User: How does a nanobody grip a surface where acidic side chains mingle with hydrophobic ones and stretches of backbone? The target is actinorhodin polyketide synthase from Actinomycetes, possibly just one domain of it.

Target: MATILSLDKLLALLSESAGEDESIDYTGDILDMEFEALGYDSLAMFNTVNRVERDYGISVGDDIVANAKTPRLLLAEINERLRAVG

Starting nanobody: QVQLVESGGGVVQPGRSLRLSCAASGSTSSINNEGWYRQAPGKQRELVASINVGSGATNYADSVKGRFTISRDNSKNTMYLQMNSLKPEDTAVYYCYAVSFPRLPSGKLRISGYWGQGTQVTVSS

Computed backbone of the complex, before any changes:
Amino acid sequence: MATILSLDKLLALLSESAGEDESIDYTGDILDMEFEALGYDSLAMFNTVNRVERDYGISVGDDIVANAKTPRLLLAEINERLRAVG
Amino acid sequence: QVQLVESGGGVVQPGRSLRLSCAASGSTSSINNEGWYRQAPGKQRELVASINVGSGATNYADSVKGRFTISRDNSKNTMYLQMNSLKPEDTAVYYCYAVSFPRLPSGKLRISGYWGQGTQVTVSS
Repeated sequence: MATILSLDKLLALLSESAGEDESIDYTGDILDMEFEALGYDSLAMFNTVNRVERDYGISVGDDIVANAKTPRLLLAEINERLRAVG
Repeated sequence: QVQLVESGGGVVQPGRSLRLSCAASGSTSSINNEGWYRQAPGKQRELVASINVGSGATNYADSVKGRFTISRDNSKNTMYLQMNSLKPEDTAVYYCYAVSFPRLPSGKLRISGYWGQGTQVTVSS
């Protein structure tokens, strides 16, 4: 059984400092918006990636934050790794 | 619910300046981040500049650094893009956007993106 990270869960991890809610809604338009446009800085992105690596037992590589600038791209990179583990 | 209205586009000669405005109305208290995208014919939409409403922190695309300045007047809920030293490569439809984080009646947070209709900027001799 493959574990897949959903957009909702990614956004919850990004928003962890905003109250620890794991239930977040979104509009479809944000999937291709850069994280900078959504208001997330590099520190938030590194912290989120580190959390995913820890929680799911994977490694996604040092350059993922620089290369996967939108939720769609980041989810694709992470889920590729998750499928390889499962 | 947020409405965004852009103004200030037009046709100008290379080297000239334009100032775009984006007025926000509606449920504006939850707006967290605002900015500008642009899309030239046949190209993908690109992020031009962004501003964090609370901190005032800004970011710019490399292609516009030093020429464009984003700012916000919080008392008017209006964002501006000052575009100096315009080049033909800056020709595009410019869209303002806003991202808000309202808390729904259910208690969930929502990430909502809002877009203006776009304003044409044409830089041509």

Reply: It has to cover the greasy patches while giving polar groups partners to replace water. Here the binder's framework meets target residues Met33 to Ala37, while its CDR3 loop runs along target Ile24 to Thr27. Numbering is sequential along each chain, with no antibody scheme. All structures here are computer models, and all binding outcomes are predicted from them, not measured.

User: Each trial changes the incumbent, the best binder so far. With arginine in place of Ser50 and histidine in place of Arg110, does it bind less well?

Reply: Yes, less well, by prediction. In CDR2, Arg50 turns a glancing contact with target Glu36 into a salt bridge. In CDR3, His110 hydrogen-bonds to target Thr27 but gives up the bridge to Asp25, which may be the more valuable one.

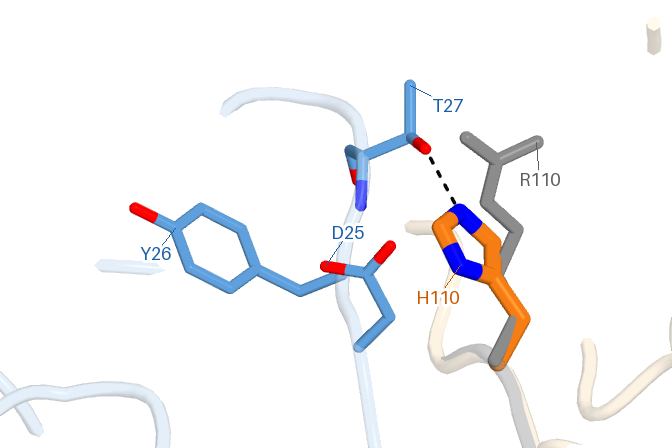
Histidine in place of Arg110 near target Asp25, Tyr26 and Thr27, with the old side chain gray, the new orange and the target blue. Each close-up shows one of several predicted models, with close polar atoms joined by dashes; a bond that most other predictions lack is treated as absent in the text.

User: Do tryptophan in place of Val99 and tyrosine in place of Leu109 compromise binding?

Reply: Yes, severely in the model, which finds no reliable complex. These CDR3 positions originally rest against hydrophobic target residues, Val99 on Met33 and Leu38, and Leu109 on Ile24. Either ring could be too large.

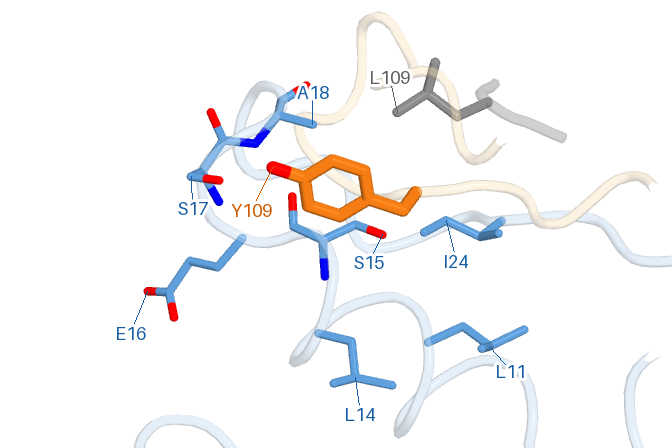
Tyrosine in place of Leu109, laid onto the earlier pose near target Leu11, Ser15 and Ile24.

User: Weaker or stronger: tryptophan in place of Val99 with asparagine in place of Leu109?

Reply: Much weaker, as predicted, and again without a dependable pose. The shared tryptophan is the natural suspect, though polar asparagine may also be a poor neighbor for target Ile24.

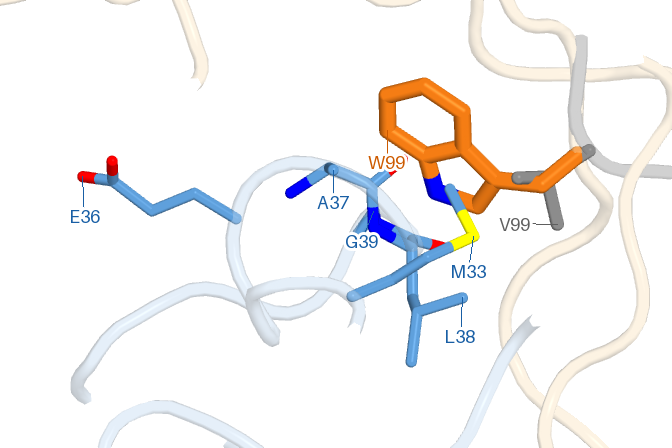
Tryptophan in place of Val99, laid onto the earlier pose near target Met33, Ala37 and Leu38.

User: What's the verdict on glycine in place of Phe101 and arginine in place of Lys108?

Reply: Unfavorable: weaker predicted binding. Arg108 forms a salt bridge with target Asp25, which lysine only grazes, but Gly101 abandons the ring's contact with target Tyr40. The binder's framework also loses some hold on target Glu34 and Ala37. Those losses plausibly outweigh the bridge.

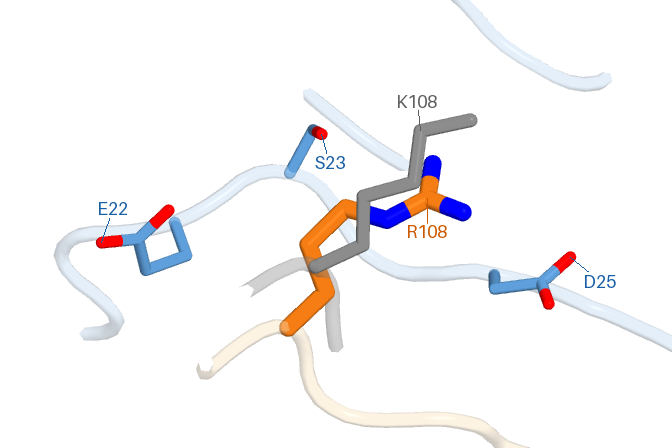
Arginine in place of Lys108 near target Glu22, Ser23 and Asp25.

User: Is the binder tighter or looser with serine in place of Asn32 and tyrosine in place of Ser112?

Reply: Neither; computed affinity is about the same, so the incumbent stays. CDR1 position 32 goes from faint contact to none. Tyr112 leans on target Thr27, while binder Phe101 slips off target Tyr40.

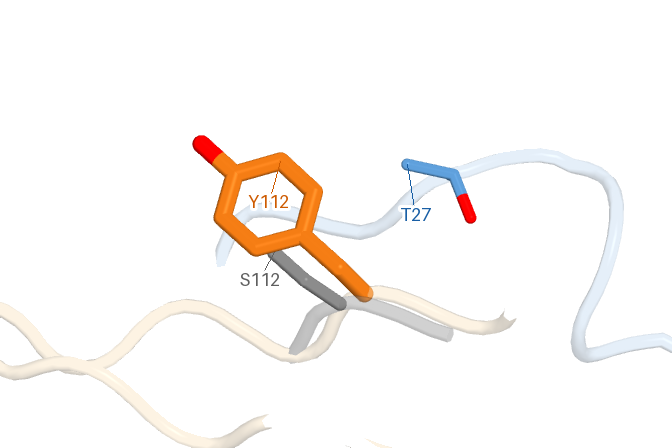
Tyrosine in place of Ser112 beside target Thr27.

User: Is binding preserved, improved or reduced with lysine in place of Gly107?

Reply: Improved, the prediction says, and this becomes the incumbent. Where glycine has no lasting contact, lysine lies against target Asp21 and Glu22. The backbones of binder residues 107 and 109 now hydrogen-bond to target Ser23, and binder Arg103 bridges to target Glu22. The gain may come from the whole loop settling along this acidic stretch.

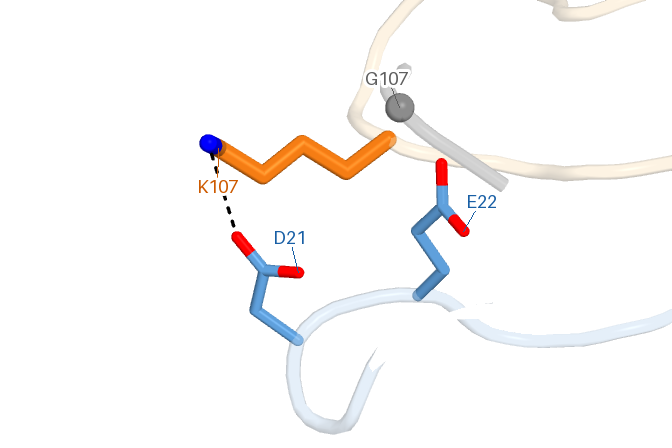
Lysine in place of Gly107 near target Asp21 and Glu22.

User: Does it bind less well with phenylalanine in place of Asn59 and methionine in place of Leu109?

Reply: No, about as well in the model, and neither change is kept. Phe59 in CDR2 touches target Glu36 as asparagine does. Methionine, hydrophobic and flexible, preserves leucine's contact with target Ile24 and its backbone bonds to Ser23 and Asp25.

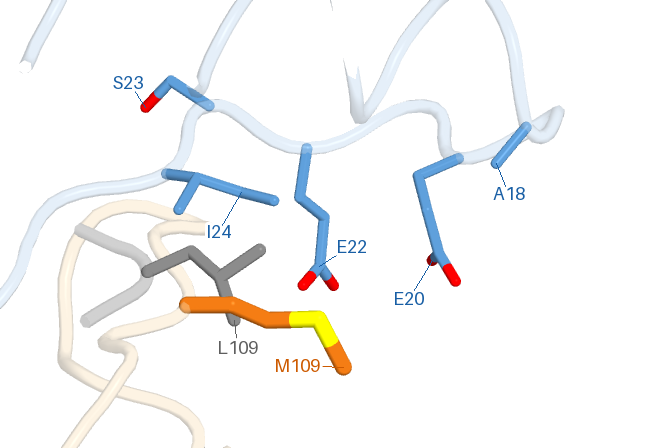
Methionine in place of Leu109 near target Glu20, Ser23 and Ile24.

User: Does lysine in place of Ile111 compromise binding?

Reply: No, it is predicted to match the incumbent, which stays. Contact with target Leu11 goes, but lysine's carbon chain lies along target Ile24 and Tyr26, and it bonds to Glu20, Tyr40 and the Leu38 backbone. Backbone pairing with target Asp25 and Thr27 survives. The new bonds may only repay the cost of taking a charge out of water.

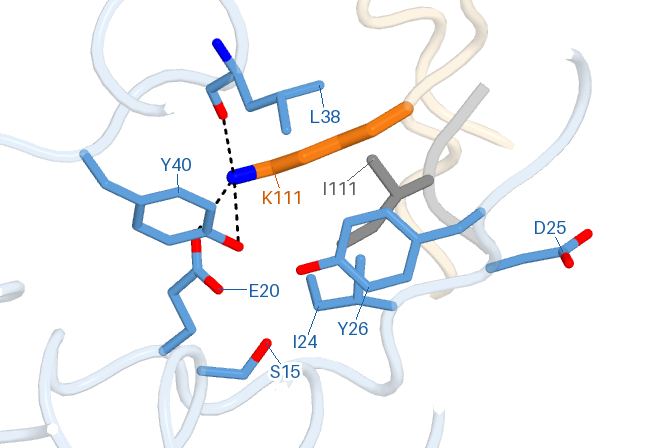
Lysine in place of Ile111 near target Glu20, Ile24, Tyr26, Leu38 and Tyr40.

User: Weaker or stronger: valine in place of Lys108 and aspartate in place of Gly113?

Reply: Far weaker by prediction, with no trustworthy pose. In the incumbent, Lys108 bridges to target Asp25 and Gly113 pairs with the backbone of target Thr27. Removing a positive charge and adding a negative one probably suits this acidic surface poorly, but the two effects cannot be separated.

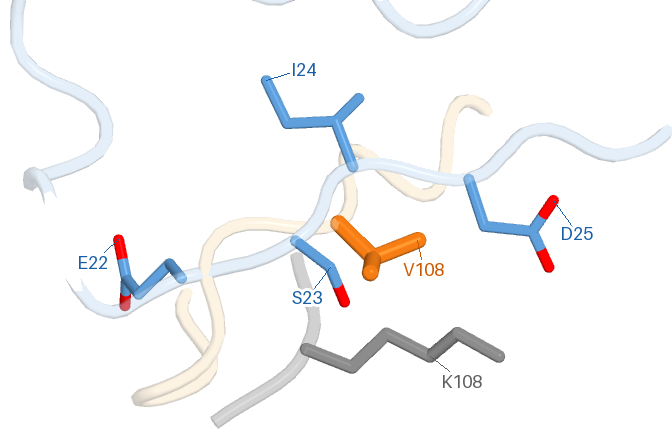
Valine in place of Lys108, laid onto the earlier pose near target Glu22, Ser23 and Asp25.

User: What's the verdict on leucine in place of Val99 and asparagine in place of Arg103?

Reply: Unfavorable: predicted binding weakens. Leucine keeps valine's contact with target Leu38, while neutral Asn103 loses the bridge to target Glu22. Binder Ser112 also drops its hydrogen bond to target Thr27. Either the added bulk or the missing charge could be responsible.

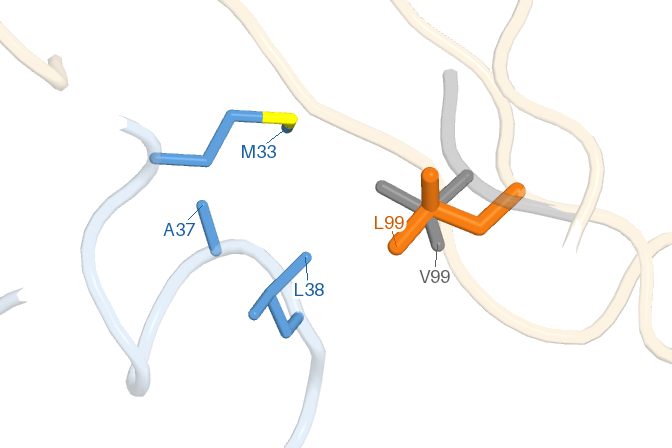
Leucine in place of Val99 near target Met33, Ala37 and Leu38.

User: Tighter or looser with glutamate in place of Ser112?

Reply: Neither, as modelled, so serine stays. Glutamate only brushes target Thr27, losing serine's hydrogen bond, and binder Arg103 lets go of target Glu22. Neither interaction seems indispensable.

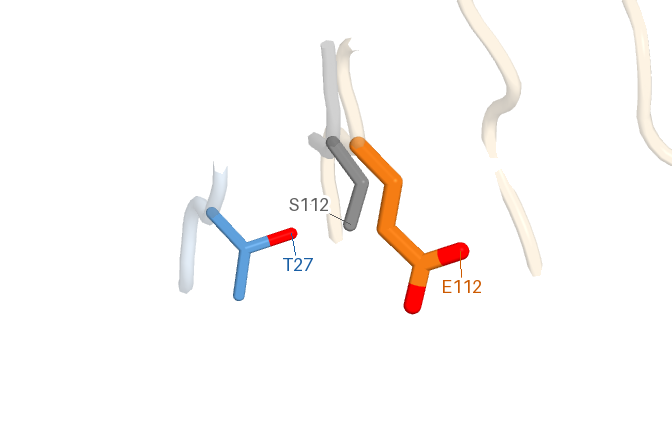
Glutamate in place of Ser112 beside target Thr27.

User: Is binding preserved, improved or reduced with phenylalanine in place of Val99?

Reply: Sharply reduced in the prediction, and no convincing complex forms. This lone change isolates position 99. Valine's berth against target Leu38 is probably too small for a ring, which also fits both tryptophan variants.

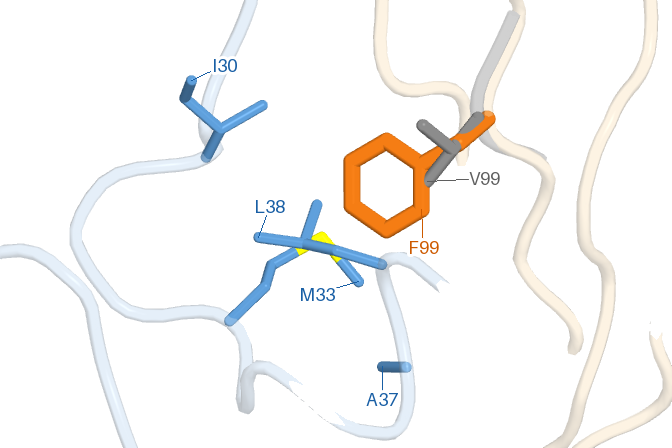
Phenylalanine in place of Val99 near target Ile30, Met33, Ala37 and Leu38.

User: Does it bind less well with arginine in place of Asn33 and tyrosine in place of Arg103?

Reply: Yes, far less well by computation, and its placement is uncertain. The binder's Asn33, in CDR1, sits against target Leu38 and Gly39 and bonds to the Ala37 backbone. Arginine may be too long there, while Tyr103 cannot form a salt bridge with target Glu22.

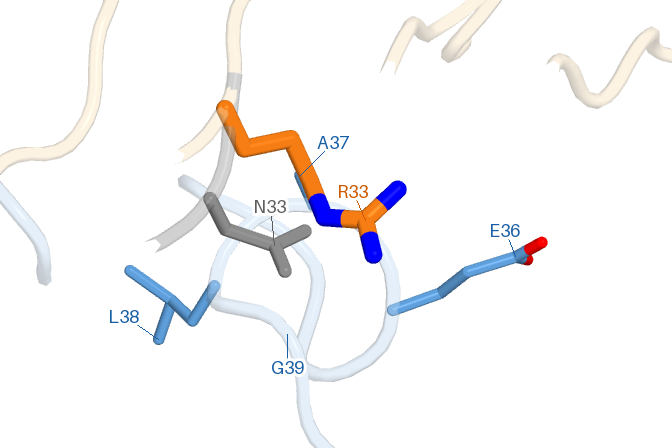
Arginine in place of Asn33 near target Glu36, Ala37, Leu38 and Gly39.

User: Do arginine in place of Tyr97 and glutamine in place of Arg110 compromise binding?

Reply: Yes, heavily, says the model, which gives no credible pose. Tyr97 covers target Met33 and Ala37 and bonds to the latter's backbone, while Arg110 bridges to target Asp25. The pair may undo a hydrophobic anchor and a charged one together.

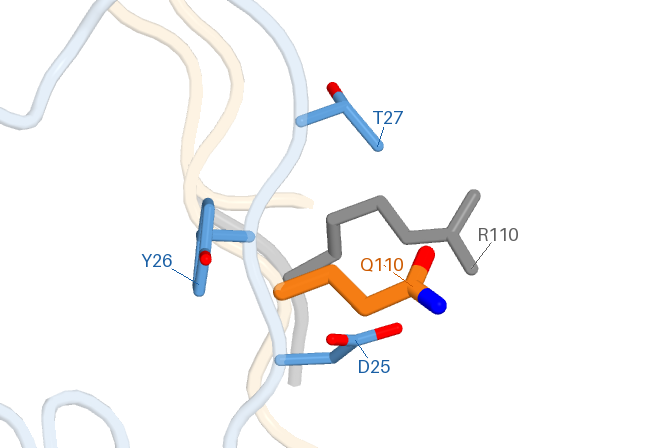
Glutamine in place of Arg110, laid onto the earlier pose near target Asp25, Tyr26 and Thr27.

User: Weaker or stronger: tyrosine in place of Gly113?

Reply: Weaker, by prediction. The ring spreads across target Thr27 to Ile30 and Met33 and bonds to the Asp29 backbone. However, glycine's backbone bond to target Thr27 disappears, as does binder Lys107's to target Ser23. The bulk may push the loop out of line.

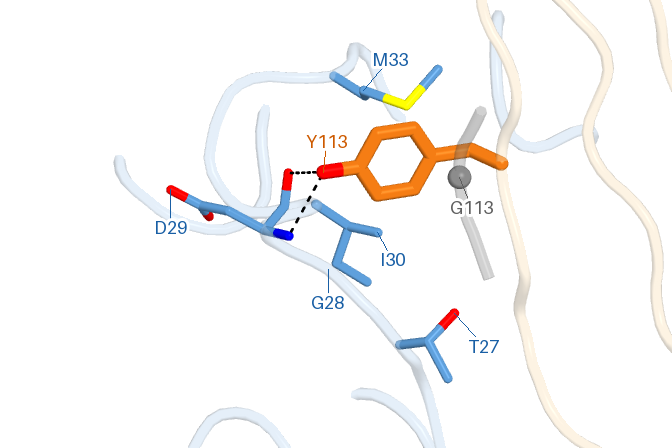
Tyrosine in place of Gly113 near target Thr27, Asp29, Ile30 and Met33.

User: What's the verdict on arginine in place of Phe101 and valine in place of Gly113?

Reply: Favorable: stronger predicted binding, and both enter the incumbent. Phenylalanine by now only skims the target, whereas arginine hydrogen-bonds to target Tyr40 and the Leu38 backbone. Valine trades the backbone bond to target Thr27 for contact with Met33, perhaps fitting where tyrosine is too big. Either change, or both, could supply the gain.

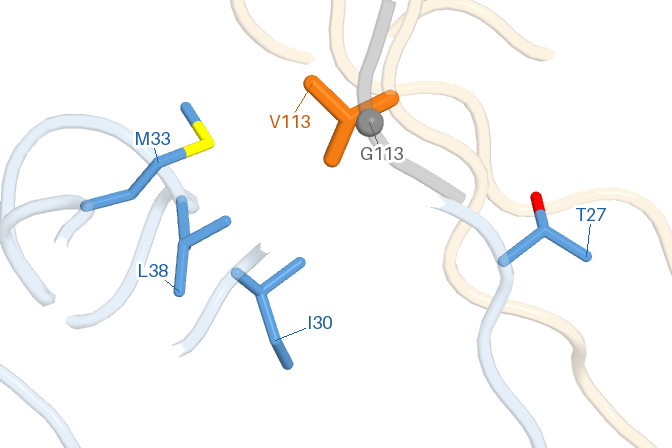
Valine in place of Gly113 near target Thr27, Ile30, Met33 and Leu38.

User: Tighter or looser with arginine in place of Tyr97 and tyrosine in place of Arg110?

Reply: Much looser, as computed. Arg97 still touches target Met33 but loses Ala37, and Tyr110 meets target Asp25 without a salt bridge. Framework Tyr37 also loses its hold on target Glu34. As before, the cost cannot be divided between the two changes.

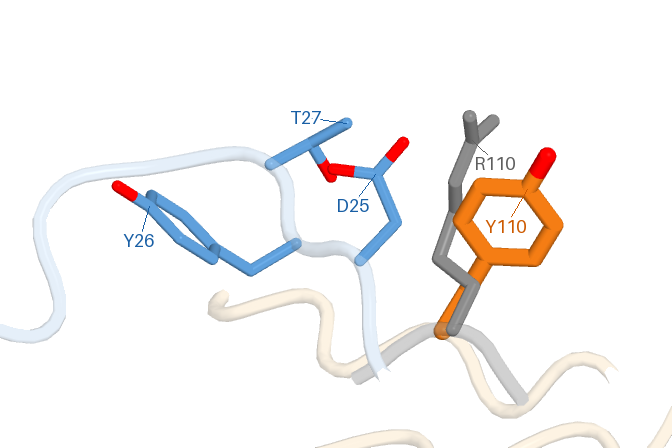
Tyrosine in place of Arg110 near target Asp25, Tyr26 and Thr27.

User: Is binding preserved, improved or reduced with glycine in place of Lys107?

Reply: Preserved in the prediction, and lysine stays. The backbone bond to target Ser23 goes, and binder Leu109 loses touch with target Glu22 and Ile24. Lysine's earlier benefit seems to depend on context; perhaps Arg101 and Val113 now steady the loop.

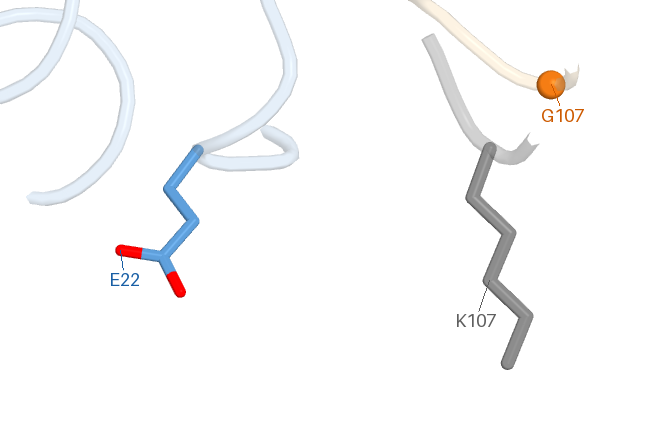
Glycine in place of Lys107 near target Glu22.

User: Does it bind less well with serine in place of Asn32 and glutamate in place of Pro102?

Reply: No, it is predicted to bind better, and becomes the incumbent. Neither position steadily touches the target before or after, so direct contacts don't explain it. Binder Val113 gains a backbone bond to target Thr27, and losing proline might let CDR3 relax, but neither change is isolated.

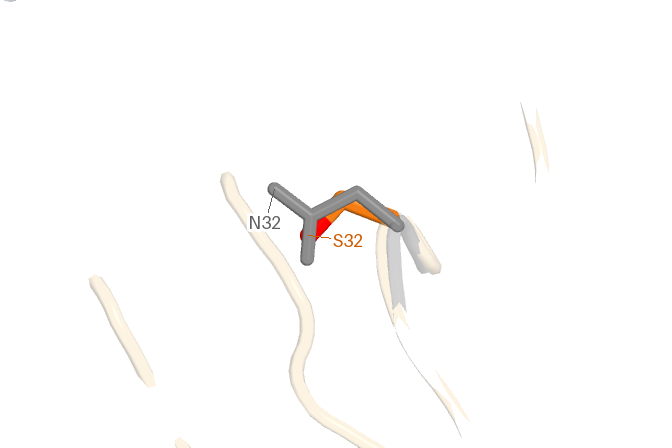
Serine in place of Asn32, with no target residue close enough to draw.

User: Which design is best overall?

Reply: That one, carrying Ser32, Arg101, Glu102, Lys107 and Val113. It is predicted to bind far better than the start, with a confidently modelled interface.

Its sequence: QVQLVESGGGVVQPGRSLRLSCAASGSTSSISNEGWYRQAPGKQRELVASINVGSGATNYADSVKGRFTISRDNSKNTMYLQMNSLKPEDTAVYYCYAVSRERLPSKKLRISVYWGQGTQVTVSS

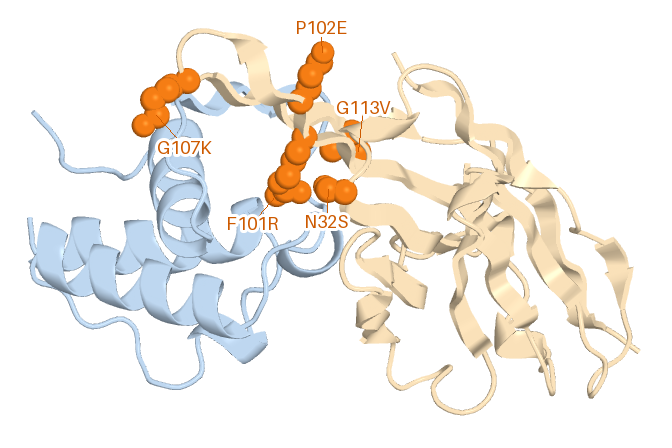
The final complex, with the target pale blue, the binder pale orange and side chains that differ from the start as orange spheres.

User: What does this target want from a binder?

Reply: The predictions favor a CDR3 whose backbone, from residue 107 to 113, pairs with target Ser23, Asp25 and Thr27. Binder Tyr37, Leu47, Tyr97 and Trp115 cover the patch from target Met33 to Ala37, with compact valines at 99 and 113 against target Leu38 and Met33. Position 109 takes leucine or methionine, and 111 isoleucine or lysine, each offering a carbon chain to target Ile24.

They also favor well-placed positive charge: in the final model Arg101 reaches target Glu20 and Tyr40, and Arg103 reaches Glu22. Binder Tyr97 and Arg110 look worth keeping, since every variant replacing them fares worse, though always alongside another change. Position 112 is forgiving. The clearest things to avoid are aromatic rings at 99 and tyrosine at 113, where extra contact does not bring stronger predicted binding.